Biochemist: The target is a thioesterase domain-containing protein from Pezizomycotina: MRRNSPIYEFLLSDILLVSASKGVVTARLPVKLCHLNSKGTLHGTVSACLTDWAGGLAIATHGREKTGVSTDIHTTFLSTAKEGDVLEIEGRTDKVGGTLAFTSVEIRKVGEDGASGVVAMGSHTKYVKQ

The starting binder is a nanobody: QVQLQESGGGLVQAGGSLRLSCTTSGLTSGIEDMSWFRQAPGEEREFVGAIPLRTGYTDYADSVKGRFTISRDNAKNTFYLQMNSLKTEDTAVYYCAAVVTDDDGRLAPALYWGQGTQVTVSS

Predicted structure:
């Protein structure tokens, strides 16, 4: 069986789901060469893709088979990451209604000294009515 | 519709081995990620290990590294958790979870869970 999402396959093939409860998911993604811009730092489109992905997955924790289609995705870029860093992505549902679901995403860099910086924050709204 | 079925749980003595299976069916798109989780009574569900679609890199919780191995058999649509050198602390209900790309026009992944299989490690 093959994935039907070439963008997720290209950018997120190494993503690992490391926690899931109702309304909250946490994943980790090692930053590799394919995630970098020409300056060697995390490309903003990777953070946007993670906002898309994690918001949808957070909705899925409510037991829905389908997570709908996006109406809005917003990503605020706060700091950078480099090859070899590990990103930790938290997706949360803020509200899941019959028509719209609202999610928040936080992307952090896991640091060696126990400190982590917020790389990006985002929101993702989906139309979930069938 | 996607379904996950765990099997292989049971009672085993400490130091023993057990292999859990997670069989998938009803897939209309590819599995993006398979994860094993466990939950002991009174505790939160915790990550055990995962295998991403692009095989070759697996990751495990520190508490099970070197003892547990995830593998898959794509011909049988089955994922395995080989558990060796079992400890009483490994007693839990074990769940598989699949992140699946939906091919009906949705942009975000879907998440499916199995019903869980009990593993009991006696001293």

Where do they meet?

Structural biologist: Numbering each chain sequentially, without an antibody scheme, the site centres on the target strand from Leu16 to Ala20, the loop before it, and helical Trp53 and Leu57. The binder's CDR1, CDR2 and framework cover the strand, while CDR3 reaches the helix and the target's N-terminal stretch. All the structures and binding effects here are computed, not measured.

Biochemist: The first candidate changes binder isoleucine 31 to alanine and valine 99 to alanine. Can it out-bind our reference, the starting design?

Structural biologist: Ile31 in CDR1 grazes target Arg3, and Val99 in CDR3 rests against target Leu17 and Leu57. The candidate is predicted to fall short, and it has no reliable pose. Trimming Val99 may leave a hydrophobic gap, though either mutation could be responsible.

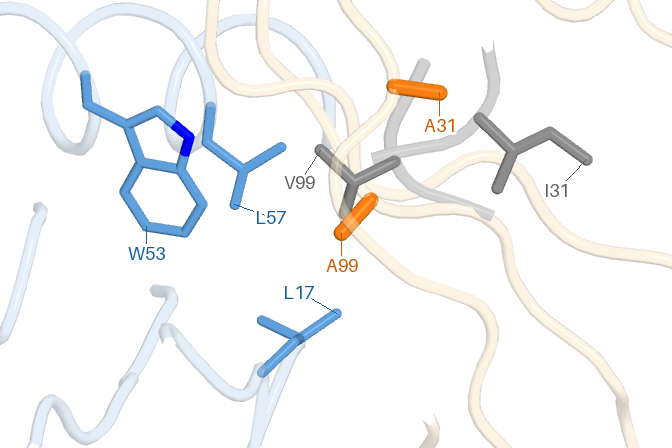
Valine 99 to alanine and isoleucine 31 to alanine are overlaid on the earlier pose, with old side chains gray, new ones orange, and target Leu17, Trp53 and Leu57 blue. Throughout, dashed lines are the polar contacts of just the one model drawn; the text counts only contacts that most of the models share.

Biochemist: Does proline 52 to isoleucine improve or worsen binding?

Structural biologist: This CDR2 proline lies against target Leu16. The mutation worsens predicted binding, and no dependable placement emerges. A larger, branched side chain may crowd this spot.

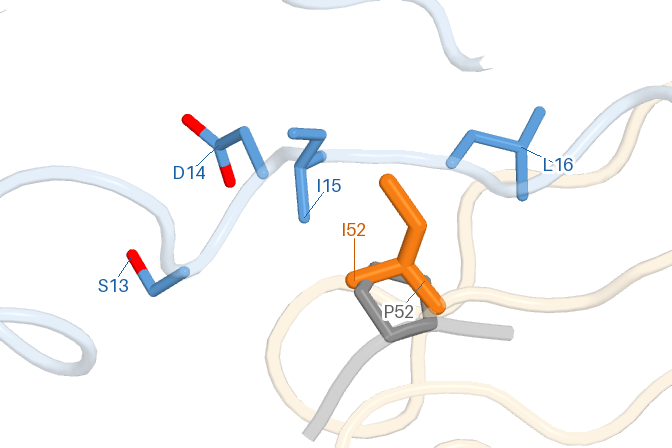
Proline 52 to isoleucine is shown with target Ser13 through Leu16.

Biochemist: Is binding gained or reduced with proline 52 to glutamate plus proline 109 to tyrosine?

Structural biologist: Pro52 meets target Leu16, and Pro109 in CDR3 nestles against target Tyr8, Trp53 and Leu57. Predicted binding is greatly reduced, and the pose is uncertain. Charge beside the leucine or bulk against the helix could each explain it.

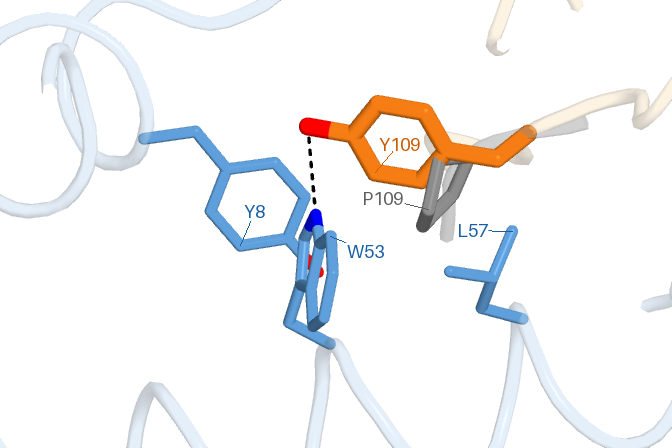
Proline 109 to tyrosine is shown with target Tyr8, Trp53 and Leu57.

Biochemist: Say we change glutamate 32 to alanine. Gain, loss, or no real change?

Structural biologist: Glu32 in CDR1 forms a salt bridge with target Arg3 and a hydrogen bond to target Trp53. The prediction is a gain, so this becomes the reference. Ala32 has no lasting contact, but binder Asp59 now pairs with target Arg28. Binder Thr101 replaces Leu107 and Pro109 against target Tyr8, and binder Asp103 reaches target Ser5. Perhaps holding a charge beside Trp53 costs more than its bonds repay.

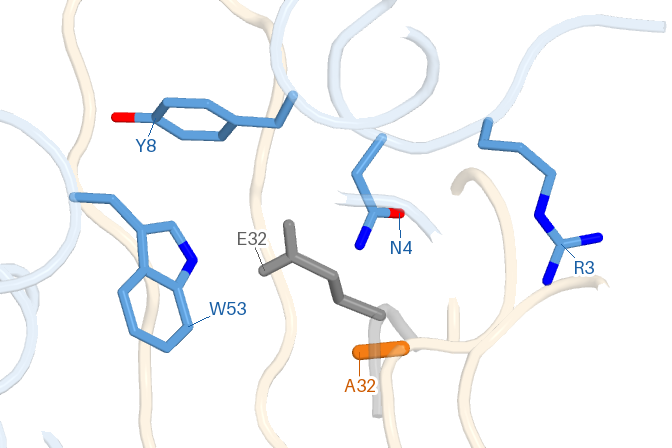
Glutamate 32 to alanine is shown with target Arg3, Asn4, Tyr8 and Trp53.

Biochemist: Does alanine 32 to glutamine, with leucine 107 to arginine, leave binding intact?

Structural biologist: Ala32 has no regular partner, and Leu107 in CDR3 only brushes target Gly68. Predicted binding improves greatly, and both mutations enter the reference. Gln32 lies against target Ile15 and hydrogen-bonds to target Trp53 and the Leu12 backbone. Arg107 makes no persistent contact, and binder Gly30 and Ala108 lose contacts. A neutral amide plausibly supplies hydrogen bonds without glutamate's charge, but the two mutations' effects aren't separated.

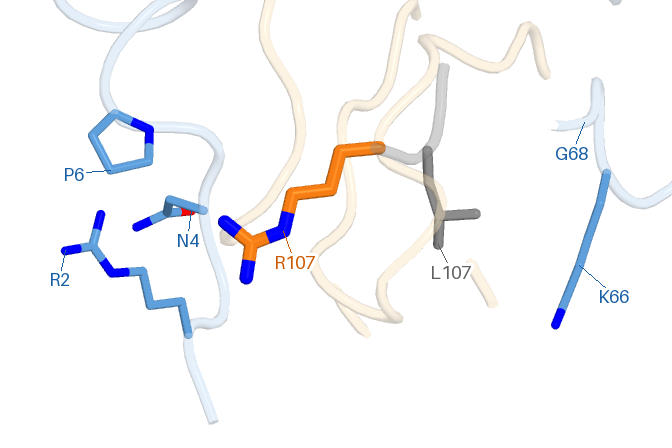
Leucine 107 to arginine is shown with target Asn4, Pro6, Lys66 and Gly68.

Biochemist: Is the aspartate 103 to tyrosine candidate tighter or looser than that reference?

Structural biologist: Asp103 in CDR3 leans on target Arg2 and Arg3. Computed affinity roughly matches the reference, which stays. The tyrosine merely skims target Arg3 and Asn4, suggesting a peripheral position.

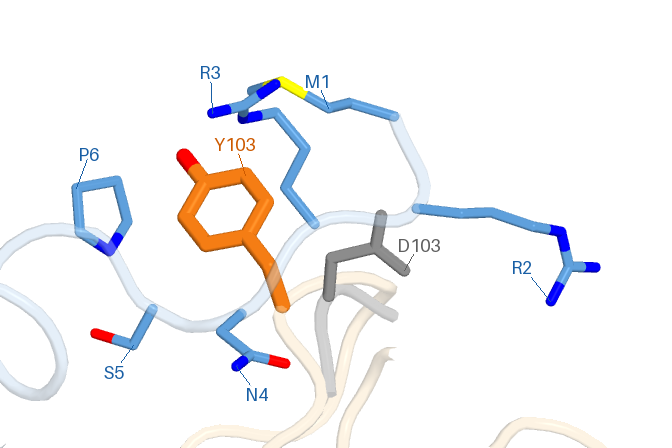
Aspartate 103 to tyrosine is shown with target Met1 through Pro6.

Biochemist: Can serine 35 to phenylalanine, together with aspartate 103 to tyrosine, out-bind the reference?

Structural biologist: Ser35 in CDR1 hydrogen-bonds to the backbone of target Leu17, while Asp103 touches those two arginines. The pair is predicted to fall far short, with no convincing pose. Since Tyr103 alone looks neutral, Phe35 is the likely cause: it replaces a bonding hydroxyl with a bulky ring.

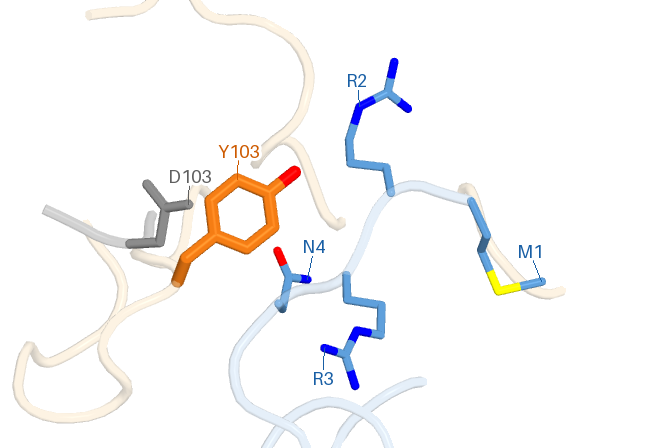
Aspartate 103 to tyrosine is shown with target Met1 through Asn4.

Biochemist: Can you tell me whether proline 109 to lysine improves or worsens binding?

Structural biologist: Pro109 now sits on target Trp53, Gly56 and Leu57. Modelled binding worsens sharply. Lys109 instead lies against target Glu65, with a hydrogen bond between their backbones, and binder Thr55 loses target Asp14. The largely nonpolar helix face probably suits a compact ring better than a long, charged chain.

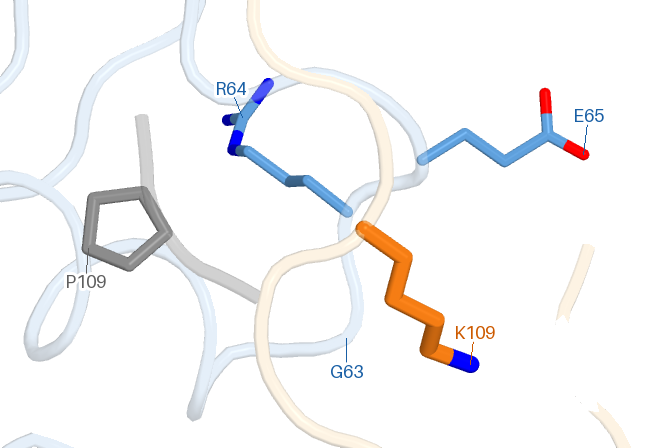
Proline 109 to lysine is shown with target Gly63, Arg64 and Glu65, the old binder overlaid on the new pose.

Biochemist: Do we gain or lose binding with aspartate 33 to tyrosine?

Structural biologist: Asp33 in CDR1 contacts target Leu16 and hydrogen-bonds to the target's Leu17 backbone. A large loss is predicted, and the binder cannot be placed reliably. Tyrosine may be too big to sit so near the strand.

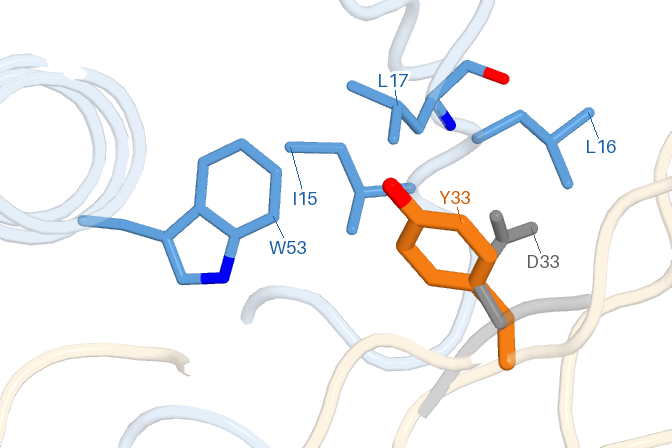
Aspartate 33 to tyrosine is shown with target Ile15, Leu16, Leu17 and Trp53.

Biochemist: Suppose we change aspartate 59 to glycine. Gain, loss, or neither?

Structural biologist: Asp59 in CDR2 makes the salt bridge to target Arg28. No real change is predicted, so the reference stands. Gly59 hardly reaches target Leu16, and binder Gln32 and Asp33 shed some contacts. Those losses don't explain a tie, though an exposed salt bridge is often worth little.

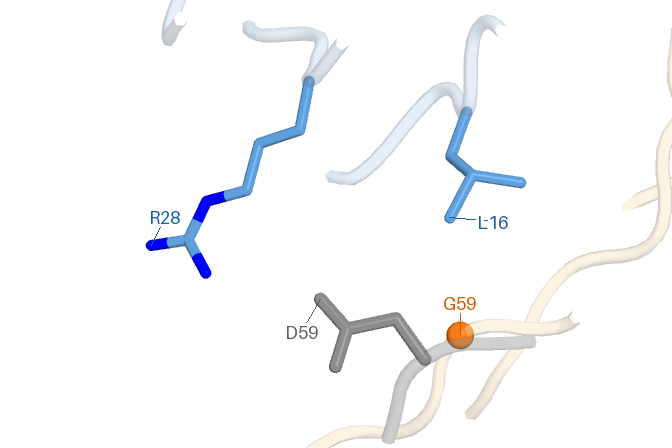
Aspartate 59 to glycine is shown with target Leu16 and Arg28.

Biochemist: Does binding stay intact with proline 52 to valine and arginine 107 to tyrosine?

Structural biologist: Pro52 now touches target Asp14 and Leu16, while Arg107 has no stable partner. Predicted binding is severely impaired. Val52 keeps both contacts, Tyr107 meets target Ser5 and Pro6 and bonds through its backbone to target Tyr8, and binder Asp102 reaches target Asn4. However, binder Gln32 loses target Ile15 and Trp53, and binder Arg54 loses target Glu9. That may outweigh the additions, but neither mutation can be singled out.

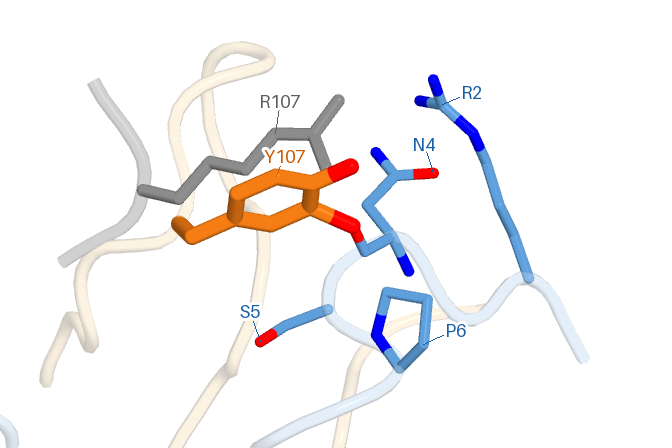
Arginine 107 to tyrosine is shown with target Arg2, Asn4, Ser5 and Pro6.

Biochemist: Is binding tighter or looser with serine 35 to leucine and aspartate 103 to glutamate?

Structural biologist: Ser35 bonds to the target's Leu17 backbone, and Asp103 adjoins target Arg2 and Arg3. Binding is expected to be much looser, with no trustworthy pose. Like phenylalanine, leucine adds bulk and removes the hydroxyl, making it the likelier cause.

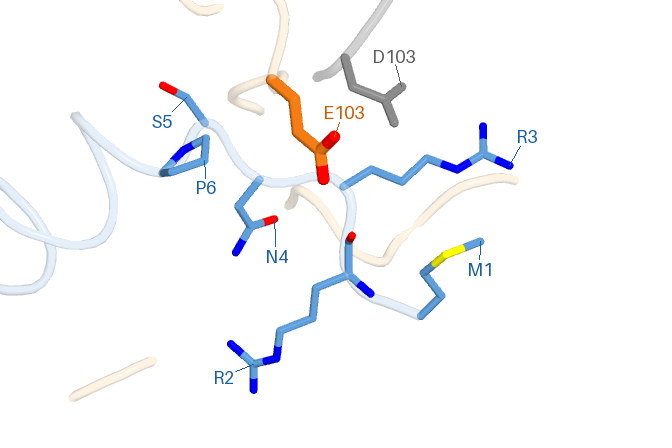
Aspartate 103 to glutamate is shown with target Met1 through Pro6.

Biochemist: Can isoleucine 51 to valine out-bind the reference?

Structural biologist: Ile51 in CDR2 only grazes target Leu16. The prediction is a tie, so isoleucine stays. Valine is equally marginal, although binder Arg54 picks up target Ser13. The missing methyl group apparently matters little.

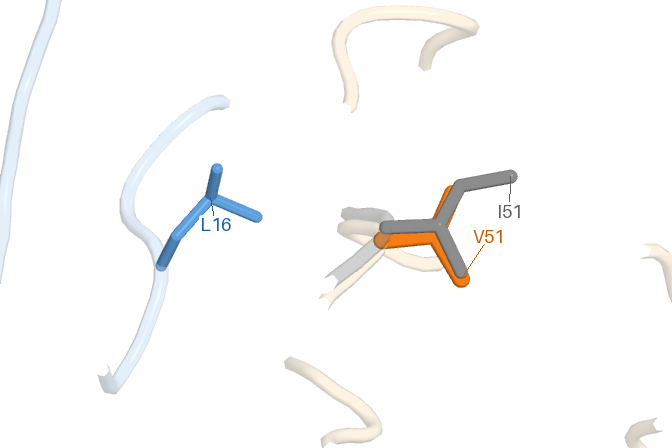
Isoleucine 51 to valine is shown with target Leu16.

Biochemist: Does proline 52 to alanine improve or worsen binding?

Structural biologist: Pro52 rests on target Asp14 and Leu16. Predicted binding improves greatly, making this the reference. Ala52 keeps only the Asp14 contact, and the backbone of binder Ser29 gains a hydrogen bond to target Asn4. Those contacts hardly explain so large a gain. A small residue free of proline's constraint may let CDR2 settle, which would fit the poorer candidates carrying isoleucine, glutamate or valine here.

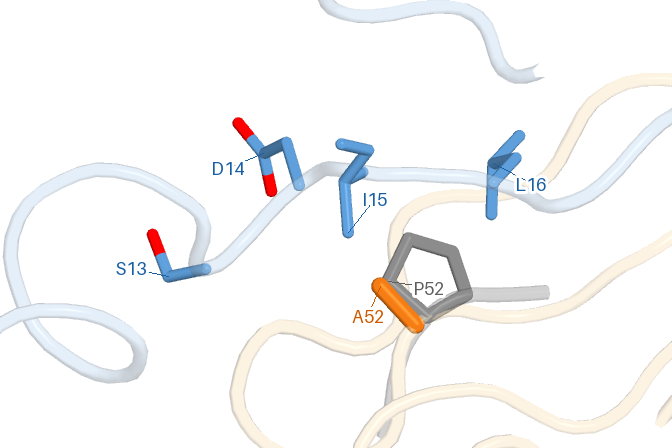
Proline 52 to alanine is shown with target Ser13 through Leu16.

Biochemist: Is binding gained or reduced with aspartate 103 to glutamate alone?

Structural biologist: In this reference, Asp103 just brushes target Arg3. Computed binding is essentially unchanged, so aspartate stays. Glutamate makes the same glancing contact, which supports blaming Leu35 in the earlier pair.

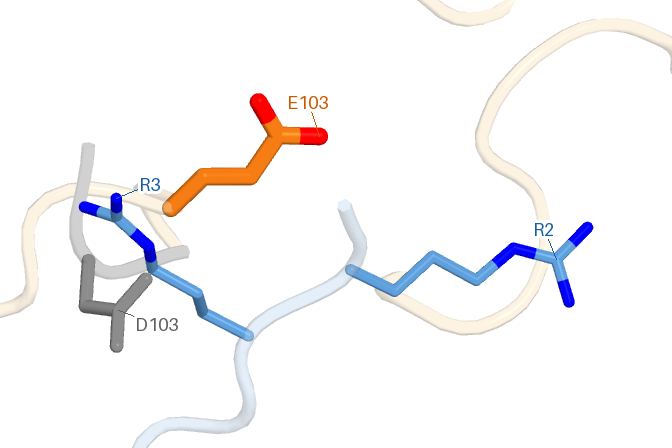
Aspartate 103 to glutamate is shown with target Arg2 and Arg3.

Biochemist: Say we introduce aspartate 102 to tyrosine. Gain, loss, or no real change?

Structural biologist: Asp102 in CDR3 skims target Arg2 and Arg3. No real change is predicted, and the reference holds. Tyr102 scarcely reaches target Asn4, and binder Ser29 loses its bond there, suggesting that bond is dispensable.

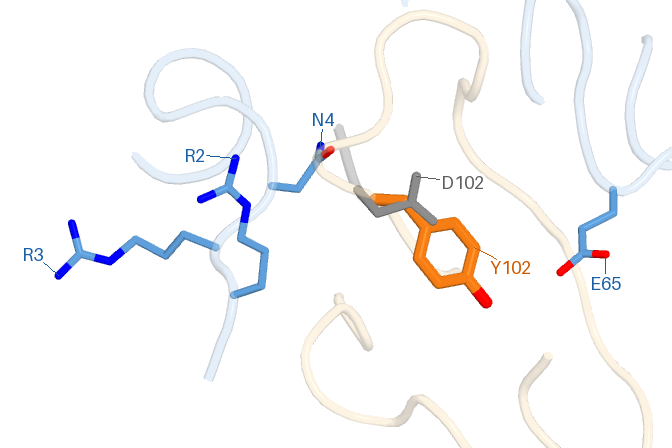
Aspartate 102 to tyrosine is shown with target Arg2, Arg3, Asn4 and Glu65.

Biochemist: Which design comes out best overall?

Structural biologist: The one carrying glutamate 32 to glutamine, proline 52 to alanine and leucine 107 to arginine. It has a confidently modelled interface and is predicted to bind far better than the start: QVQLQESGGGLVQAGGSLRLSCTTSGLTSGIQDMSWFRQAPGEEREFVGAIALRTGYTDYADSVKGRFTISRDNAKNTFYLQMNSLKTEDTAVYYCAAVVTDDDGRRAPALYWGQGTQVTVSS

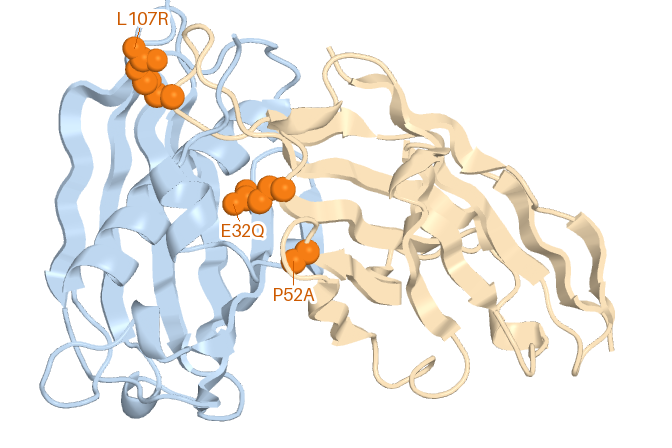
The whole complex shows the target pale blue and the binder pale orange, with Gln32, Ala52 and Arg107 as orange spheres.

Biochemist: So what does this target want from a binder?

Structural biologist: The predictions favor hydrophobic cover for the target's Leu16 to Ala20 strand, supplied by binder Phe37, Phe47, Ala50, Tyr57 and Trp113, with short polar side chains at binder positions 33 and 35. They favor the binder's compact, nonpolar Val99 and Pro109 against target Trp53 and Leu57. Near the loop before the strand, they favor neutral glutamine at binder position 32 and small alanine at 52, with binder Thr55 hydrogen-bonding to target Asp14.

They disfavor bulk at binder positions 33, 35 and 52, glutamate at 32 and lysine at 109. The substitutions at 51, 59, 102 and 103 make little predicted difference, and Arg107's own contribution remains unresolved.